# Substitutions in a nanobody against a Flavobacteriales lipid-binding protein

The target is a lipid-binding protein from a Flavobacteriales bacterium, possibly a single domain of it: MKFFFRKYSALKQASFFVFFCLSFVSSISYANVGEEKPIKKAVINWMGSKVTGSHDGLVNLKSGYLNFNETDLVGGEFIIDMASIVCTDLSGKGKASLESHLKSADFFDVGNYPLARLRILNAEKKGGEKEFEIKGEQLYSITGIITVKDIPQKISFKASVGKTKATARFVLDRTLFGIIYKSGNFFKELADKAINDEFEMQIQLMY

The starting nanobody, numbered sequentially along its chain: QVQLQESGGGLVQPGGSLRLSCAASGTDFDFLPMGWYRQAPGKERELVASIQVFGRTNYAESVEGRFTISRDNVKNTLYLQMNSLKPEDTAMYYCRDLASNSWGQGTQVTVSS

The two are predicted to dock like this:
């Protein structure tokens, strides 16, 4: 019976198929997209470290949105302005030097790669855990694709999602994006001069 | 509008202590890196201390060991505990939200006999 439908005439099949596909596409599009809520404000903190110290900073959201089916998170996409990277724990020449280095070809190469992207692929409701449970908010397990320096990577993290705000904390491995400057896993002779491959992110979104 | 309000400044003798407070409103304080700055007459505004969202604190060399920055995320308040005060600590003290250009109005600290 699998091959039975392949024997229909092309004209009658095309007419029926077009009507069915239009109805099906309309239903899928309406059900899959959900309500789009643009992000009004974001605070994106980062922390990078080496054996002997660490630095903290910020990076700005250029634009983004979340998709909701009623109160349920179902998707989202975010564009990050990589030129906006700043250090918040240093001042003067030390701040300027670190910021310039992070934007250089050794790190994010912002002149060639000014944007990073995160797209939510899946959002699964979870039972609350103490460290992520905020009153009136729902814990999610998020799977997404983050693209840095045009290199896509799959990531998973937890997020707390409320009516008008969401928060998440996760870790990224810079070497997965080709950022291997002073990597201890790539240059073992560095010892305590190595820069940790992992850096931490903390994100708040208001929508 | 005004989202940051400092208080707790005043006149104190050398060796004394003060605690500055900065009340934050209209924002989610927990996710903001915060700092204390000061400006003495005729000088540029300088960073005194900062506290990062991941909990790390930093101090200017001139105040390290004497000043302590802290925060209360329930009360949305930033603190600066200032001990062993010196005449050179005399300045207008400002809190700052490091994620934005927001400053408080400042609170005066004067250390003199």
């Amino acid at each position: 019976m699998k091959f039975f439908f392949r024997k229909y005439s092309a004209l009658k099949q095309a007419s029926f198929f077009v009507f069915f596909c239009l109805s099906f596409v309309s239903s899928i599009s309406y059900a899959n997209v959900g309500e789009e809520k643009p992000i009004k404000k974001a605070v994106i903190n980062w922390m990078g470290s080496k054996v002997t110290g660490s630095h903290d900073g910020l990076v700005n959201l250029k634009s983004g949105y979340l998709n909701f089916n009623e109160t349920d998170l179902v998707g989202g996409e975010f564009i990050i302005d990589m030129a906006s990277i700043v250090c918040t724990d240093l001042s003067g020449k030390g701040k300027a030097s670190l910021e310039s280095h992070l934007k250089s070809a050794d790190f994010f190469d912002v002149g060639n790669y000014p944007l990073a992207r995160l797209r939510i692929l899946n959002a699964e409701k979870k039972g609350g855990e103490k460290e992520f449970e905020i009153k009136g908010e729902q814990l999610y397990s998020i799977t997404g694709i983050i693209t840095v320096k045009d290199i896509p990577q799959k990531i998973s993290f937890k997020a707390s999602v409320g009516k008008t705000k969401a928060t998440a904390r996760f870790v990224l491995d810079r070497t997965l994006f080709g950022i291997i400057y002073k990597s201890g896993n790539f240059f073992k002779e560095l010892a305590d001069k190595a820069i940790n491959d992992e850096f931490e992110m903390q994100i708040q979104l208001m929508y | 509008q005004v989202q940051l309000q400092e208080s707790g400044g005043g006149l104190v003798q050398p060796g004394g202590s003060l605690r500055l407070s900065c009340a934050a409103s209209g924002t989610d304080f927990d996710f903001l890196p915060m700092g204390w700055y000061r400006q003495a007459p005729g000088k540029e505004r300088e960073l005194v201390a900062s506290i990062q969202v991941f909990g790390r604190t930093n101090y200017a060399e001139s105040v390290e060991g004497r000043f302590t920055i802290s925060r209360d995320n329930v009360k949305n308040t930033l603190y600066l505990q200032m001990n062993s005060l010196k005449p050179e600590d005399t300045a207008m003290y400002y809190c700052r939200d490091l994620a934005s250009n927001s400053w408080g109005q400042g609170t005066q600290v004067t250390v003199s006999s």

Every structure and outcome here is a computed prediction, untested by experiment.

## 1. L to T at position 32

The nanobody's L32, in CDR1, rests against V43 on a target strand. Changing it to threonine is computed to be about neutral. T32 makes no lasting contact, and the binder's A99 leaves target L58, so these hydrophobic contacts seem dispensable in the starting design, which remains the best design so far.

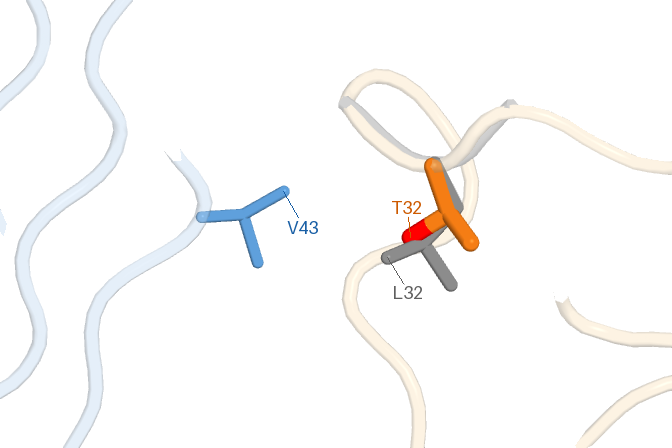
L to T at position 32 near V43, with the old side chain in gray, the new one in orange and the target in blue. The close-ups each come from a single predicted structure, whose polar contacts are dashed; only those that persist from model to model count as bonds in the text.

## 2. L to I at position 32, R to T at position 56

Binder L32 touches target V43. In CDR2, R56 hydrogen-bonds to target S54 and forms salt bridges with target D56 and D89. The double mutant is less likely to bind, by the model.

I32 keeps the V43 contact, while T56 manages only a hydrogen bond to D56. Losing a positive charge beside the aspartates is a plausible cause, though the pairing prevents a firm assignment.

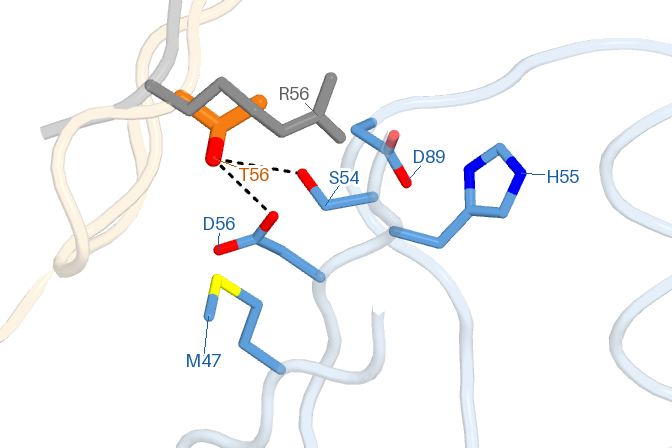
R to T at position 56, with target M47, S54, H55, D56 and D89.

## 3. F to V at position 31, N to Y at position 58

In CDR1, F31 lies against target T167, Q202 and Q204, and its backbone hydrogen-bonds to N45. The binder's N58, in CDR2, only grazes target D89. Together, the substitutions are predicted to destabilize the complex.

V31 keeps the backbone bond and touches V43 and Q204. Y58 reaches target S54, D56 and D89, but binder Q52 and R56 lose their hold on D89. The tyrosine may be competing with its neighbors, or the smaller valine may contribute too little.

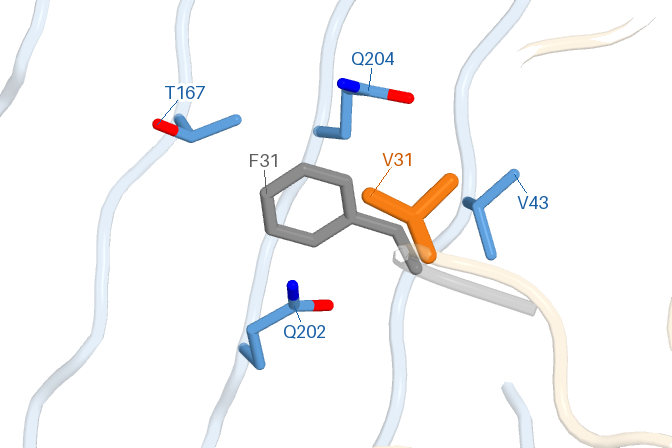
F to V at position 31, with target V43, T167, Q202 and Q204.

## 4. D to S at position 28, F to N at position 31

The binder's D28 forms a salt bridge with target K165 and a hydrogen bond with Q204, while F31 contacts N45, T167, Q202 and Q204. This pair of CDR1 substitutions is computed to be favorable, and the mutant becomes the best design so far.

S28 touches M206 and makes a backbone hydrogen bond with K165, and N31 makes one with Q204. The binder's F29 now settles onto K41, V43 and Q204, and its D30 pairs with K165. The smaller residues may let the loop seat F29 against the strands, but neither can be credited alone.

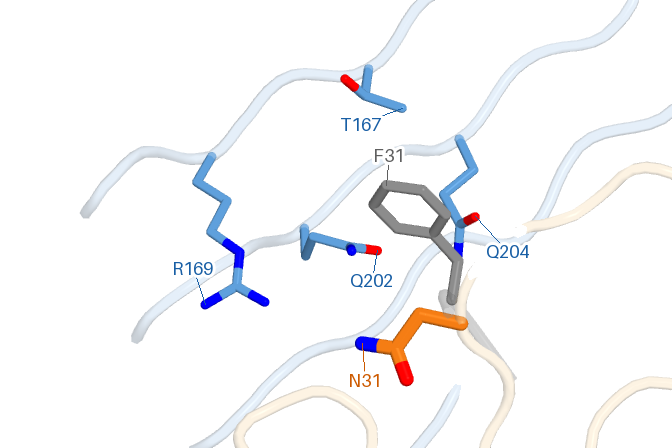
F to N at position 31, with target T167, R169, Q202 and Q204.

## 5. Q to T at position 52, V to W at position 53

In CDR2, Q52 hydrogen-bonds to the side chain and backbone of target T88 and lies against D56 and D89. Its neighbor V53 touches target N45 and Q202. By the model, the mutant is far less likely to bind.

No reliable binding arrangement emerges. Threonine may be too short to reach T88, tryptophan too large for valine's space, or both.

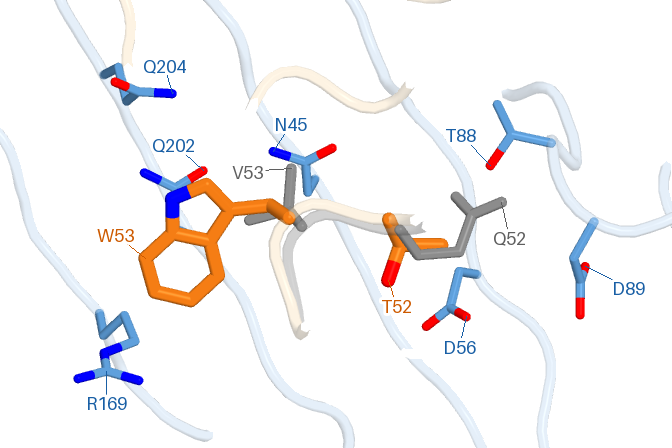
Q to T at position 52 and V to W at position 53, with target N45, D56, T88, D89, R169, Q202 and Q204.

## 6. S to R at position 28, F to L at position 54

Binder S28 contacts target K165 and M206. The ring of F54, in CDR2, spreads across target N45, W46, M47, R169, E200, M201 and Q202. The combination is computed to be unfavorable.

R28 finds no stable partner, L54 retains only R169 and Q202, and binder N31 loses its bond to Q204. Leucine probably covers the strands less well than a ring, and arginine may also be unwelcome near the positive K165.

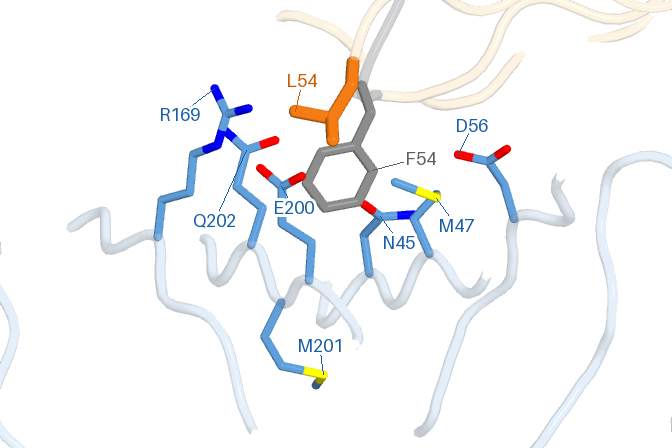
F to L at position 54, with target N45, M47, D56, R169, E200, M201 and Q202.

## 7. F to I at position 54

Here the binder's F54, which spans the target strands carrying N45 and Q202, changes alone. Isoleucine is predicted to destabilize the complex severely.

I54 touches only Q202, and binder R56 loses its contacts with S54 and its salt bridge to D89. As with leucine, hydrophobicity alone seems insufficient. A broad, flat ring probably both covers this patch and positions the rest of CDR2.

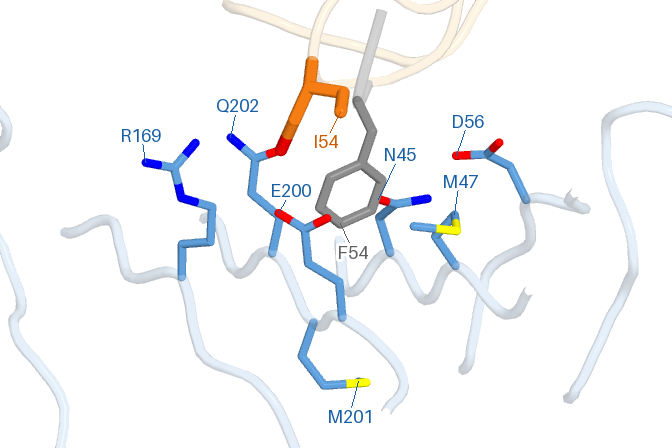
F to I at position 54, with target N45, M47, D56, R169, E200, M201 and Q202.

## 8. Q to R at position 52

The binder's Q52 hydrogen-bonds to target T88, close to the acidic D56 and D89. Arginine here is computed to be strongly unfavorable.

The model cannot place the mutant with confidence. Complementary charge is apparently not enough: the site may need glutamine's particular length and its amide, which both donates and accepts hydrogen bonds.

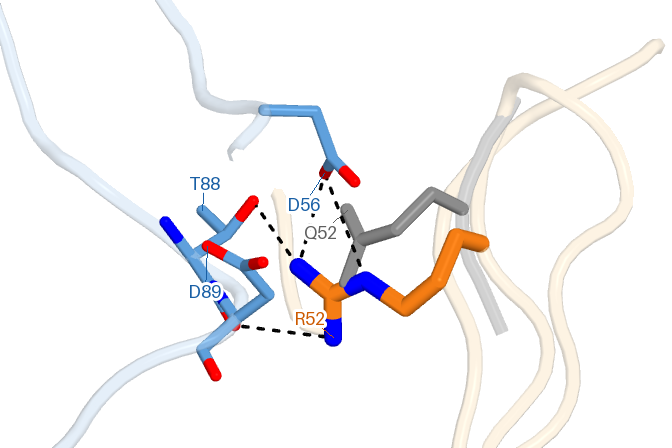
Q to R at position 52, with target D56, T88 and D89.

## 9. P to I at position 33

P33, in the binder's CDR1, sits against target L58. With isoleucine in its place, binding is much less likely, by the model.

No dependable complex is predicted, although the side chain remains hydrophobic. Proline's compact ring and its restraint on the backbone may be what matters.

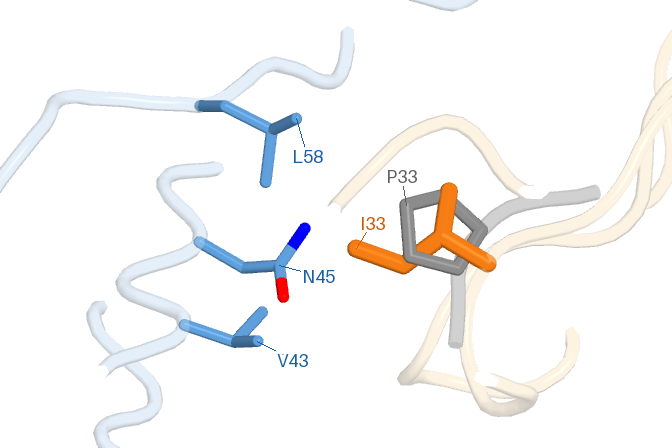
P to I at position 33, with target V43, N45 and L58.

## 10. P to E at position 33, S to T at position 50

Binder P33 contacts target L58, and S50, in CDR2, brushes the target loop at T88 and D89. The prediction is a greatly destabilized complex.

The binder's placement becomes uncertain. Removing proline and putting a charge beside a leucine could explain this, but the mutant does not reveal what T50 does alone.

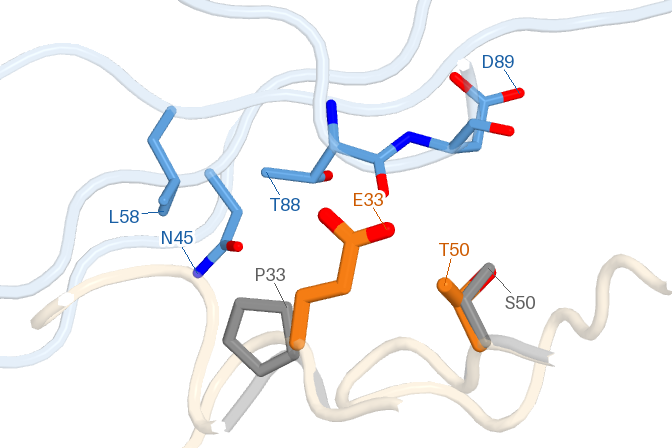
P to E at position 33 and S to T at position 50, overlaid on the earlier design's pose, with target N45, L58, T88 and D89.

## 11. N to L at position 58

The binder's N58 makes only glancing contact with target D89. Leucine turns out to be highly unfavorable in the computation.

L58 of the mutant presses against D89, and binder N31 loses its backbone bond to Q204. A nonpolar group may hinder the aspartate's hydration, but the contacts do not really explain so large an effect.

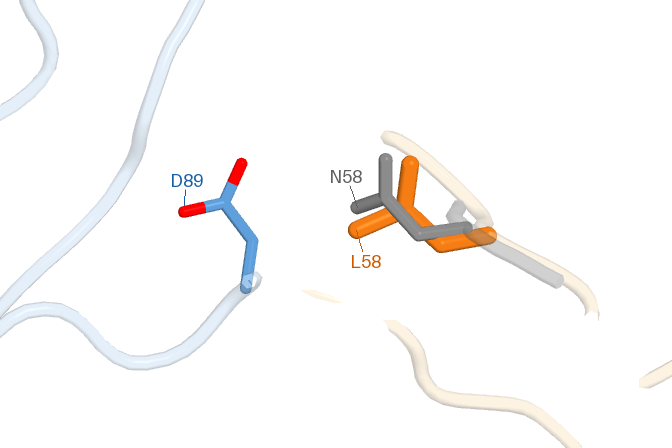
N to L at position 58, with target D89.

## 12. R to W at position 56

Binder R56 hydrogen-bonds to target S54 and pairs with the charges of D56 and D89. The tryptophan mutant is far less likely to bind, by the model.

It yields no trustworthy docked structure. Like threonine earlier, tryptophan cannot form the salt bridges, which suggests that this acidic patch needs a long, positive side chain.

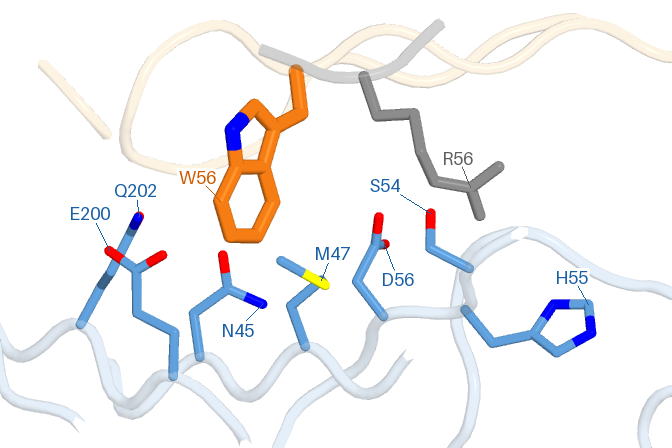
R to W at position 56, with target N45, M47, S54, H55, D56, E200 and Q202.

## 13. S to K at position 50, L to I at position 98

Binder S50 lies just within reach of target T88 and D89, and L98, in CDR3, leans on T88. These substitutions are predicted to destabilize the complex sharply.

There is no confident structure to interpret. Lysine could crowd the target loop, or isoleucine's branching could spoil the fit against T88.

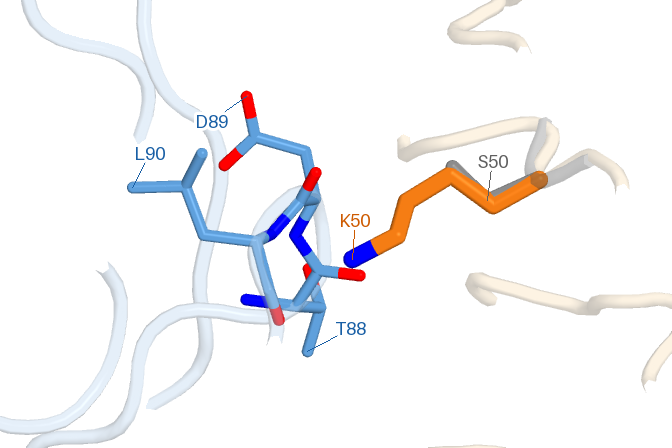
S to K at position 50, overlaid on the earlier design's pose, with target T88, D89 and L90.

## 14. L to A at position 32, P to S at position 33

The binder's L32 and P33 touch target V43 and L58, respectively. Replacing both is computed to be very unfavorable.

A32 has no consistent contact, and S33 merely skims N45. Binder D30 also loses its salt bridge to K165, and N31 its bond to Q204. CDR1 may be loosening without its proline, though the alanine could contribute.

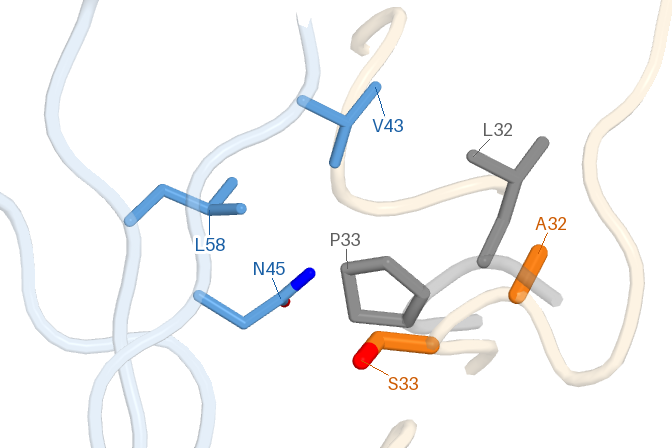
L to A at position 32 and P to S at position 33, with target V43, N45 and L58.

## 15. L to E at position 32

This time the binder's L32, next to target V43, gives way to a charged residue. The model rates the mutant less likely to bind.

E32 forms a salt bridge with K41, but the binder shifts, and the hydrogen bonds from Q52 to T88 and from N31 to Q204 disappear. Since threonine was tolerated in the starting design, the cost probably comes from this displacement more than from losing leucine.

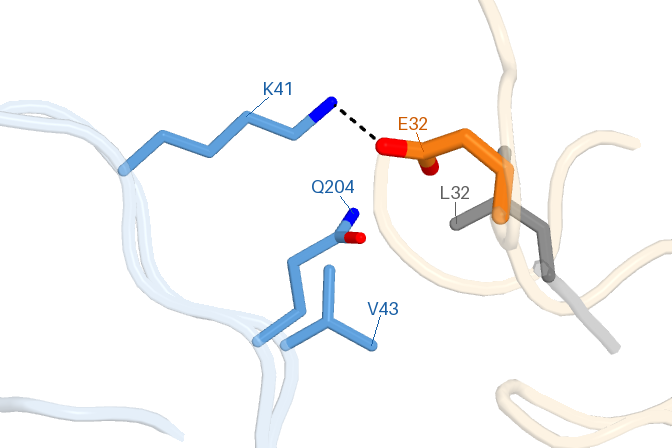
L to E at position 32, with target K41, V43 and Q204.

## 16. F to H at position 29

In CDR1, F29 covers target K41, A42, V43 and Q204. A large destabilization of the complex is predicted for histidine.

H29 keeps only K41, and binder N31 again loses its bond to Q204. The smaller, more polar ring seems poorly suited to the nonpolar surface around A42 and V43.

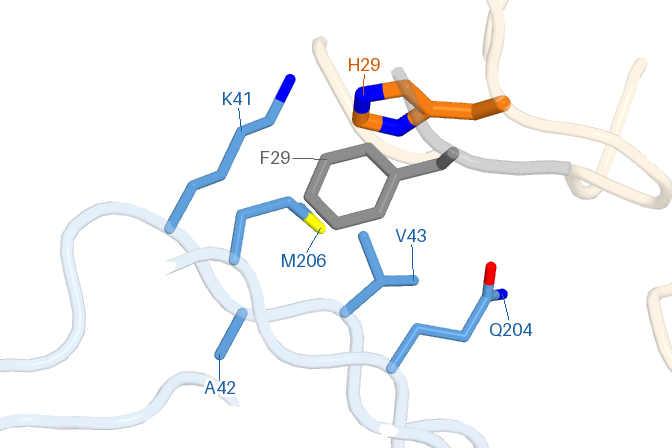
F to H at position 29, with target K41, A42, V43, Q204 and M206.

## 17. P to N at position 33

Asparagine replaces the binder proline that rests on target L58. Binding becomes far less likely, by the model.

N33 hydrogen-bonds to target N45, but the binder moves and F29 comes away from K41, V43 and Q204. New CDR1 contacts with K165, T167 and R169 evidently do not compensate. Nonpolar, polar and charged replacements have all fared poorly, which points to proline's role in shaping the loop.

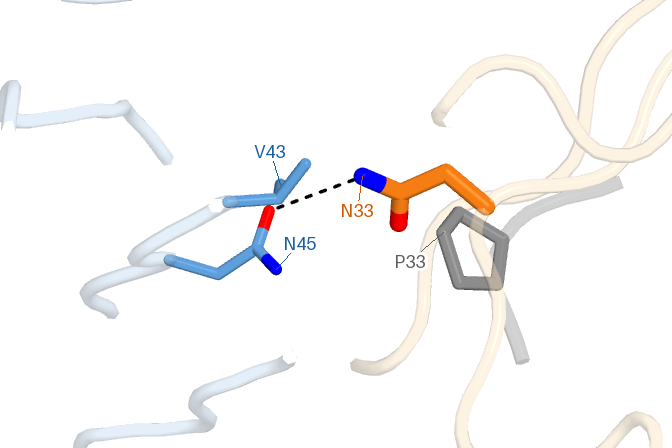
P to N at position 33, with the old binder overlaid on the new pose and target V43 and N45.

## 18. S to T at position 50

The binder's S50, lightly touching target T88 and D89, gains a methyl group. The substitution is predicted to stabilize the complex and is kept.

T50 itself still only grazes the loop. Nearby, however, framework residue L47 gains contact with target S91, and R56 now lies against target M47 and D56. The methyl may help organize these neighbors. The result also implicates E33 as the problem in mutant 10.

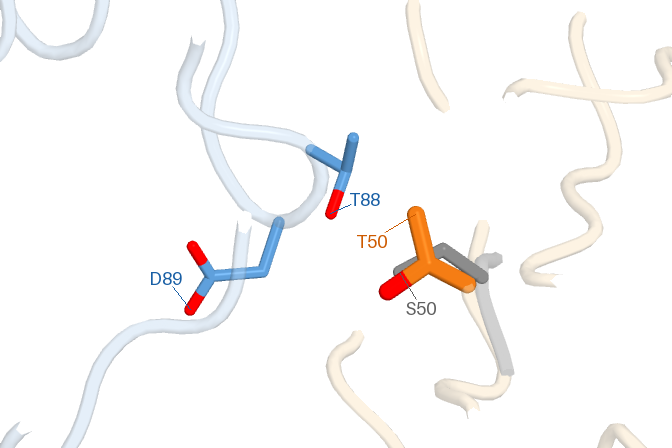
S to T at position 50, with target T88 and D89.

## What this target wants from a binder

The best design overall is mutant 18, which carries D to S at position 28, F to N at position 31 and S to T at position 50. Its interface is confidently modelled, and it is predicted to be far more likely to bind than the starting design.

Final sequence: QVQLQESGGGLVQPGGSLRLSCAASGTSFDNLPMGWYRQAPGKERELVATIQVFGRTNYAESVEGRFTISRDNVKNTLYLQMNSLKPEDTAMYYCRDLASNSWGQGTQVTVSS

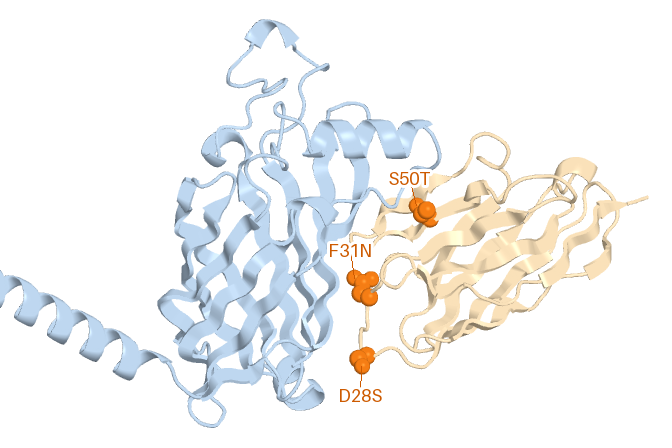
The final complex, with the target in pale blue, the binder in pale orange and the side chains that differ from the start as orange spheres.

The predictions favor two phenylalanines lying across the target's strands: binder F29 over K41 to V43 and Q204 to M206, and binder F54 over N45 to M47 and E200 to Q202. They also favor a glutamine at binder position 52 to hydrogen-bond with T88, and an arginine at 56 to pair with the target's D56 and D89.

Around these anchors, the model prefers proline at 33, the small polar pair S28 and N31, and threonine at 50. Binder D30 supplies a salt bridge to K165, though it was never varied. Position 32 appears to tolerate a smaller neutral residue, at least in the starting design.

The predictions argue against aliphatic residues at 54, histidine at 29, glutamate at 32, leucine at 58, and bulkier residues at 52 or 56. A new salt bridge or hydrogen bond is not expected to help if it moves the binder off its existing anchors.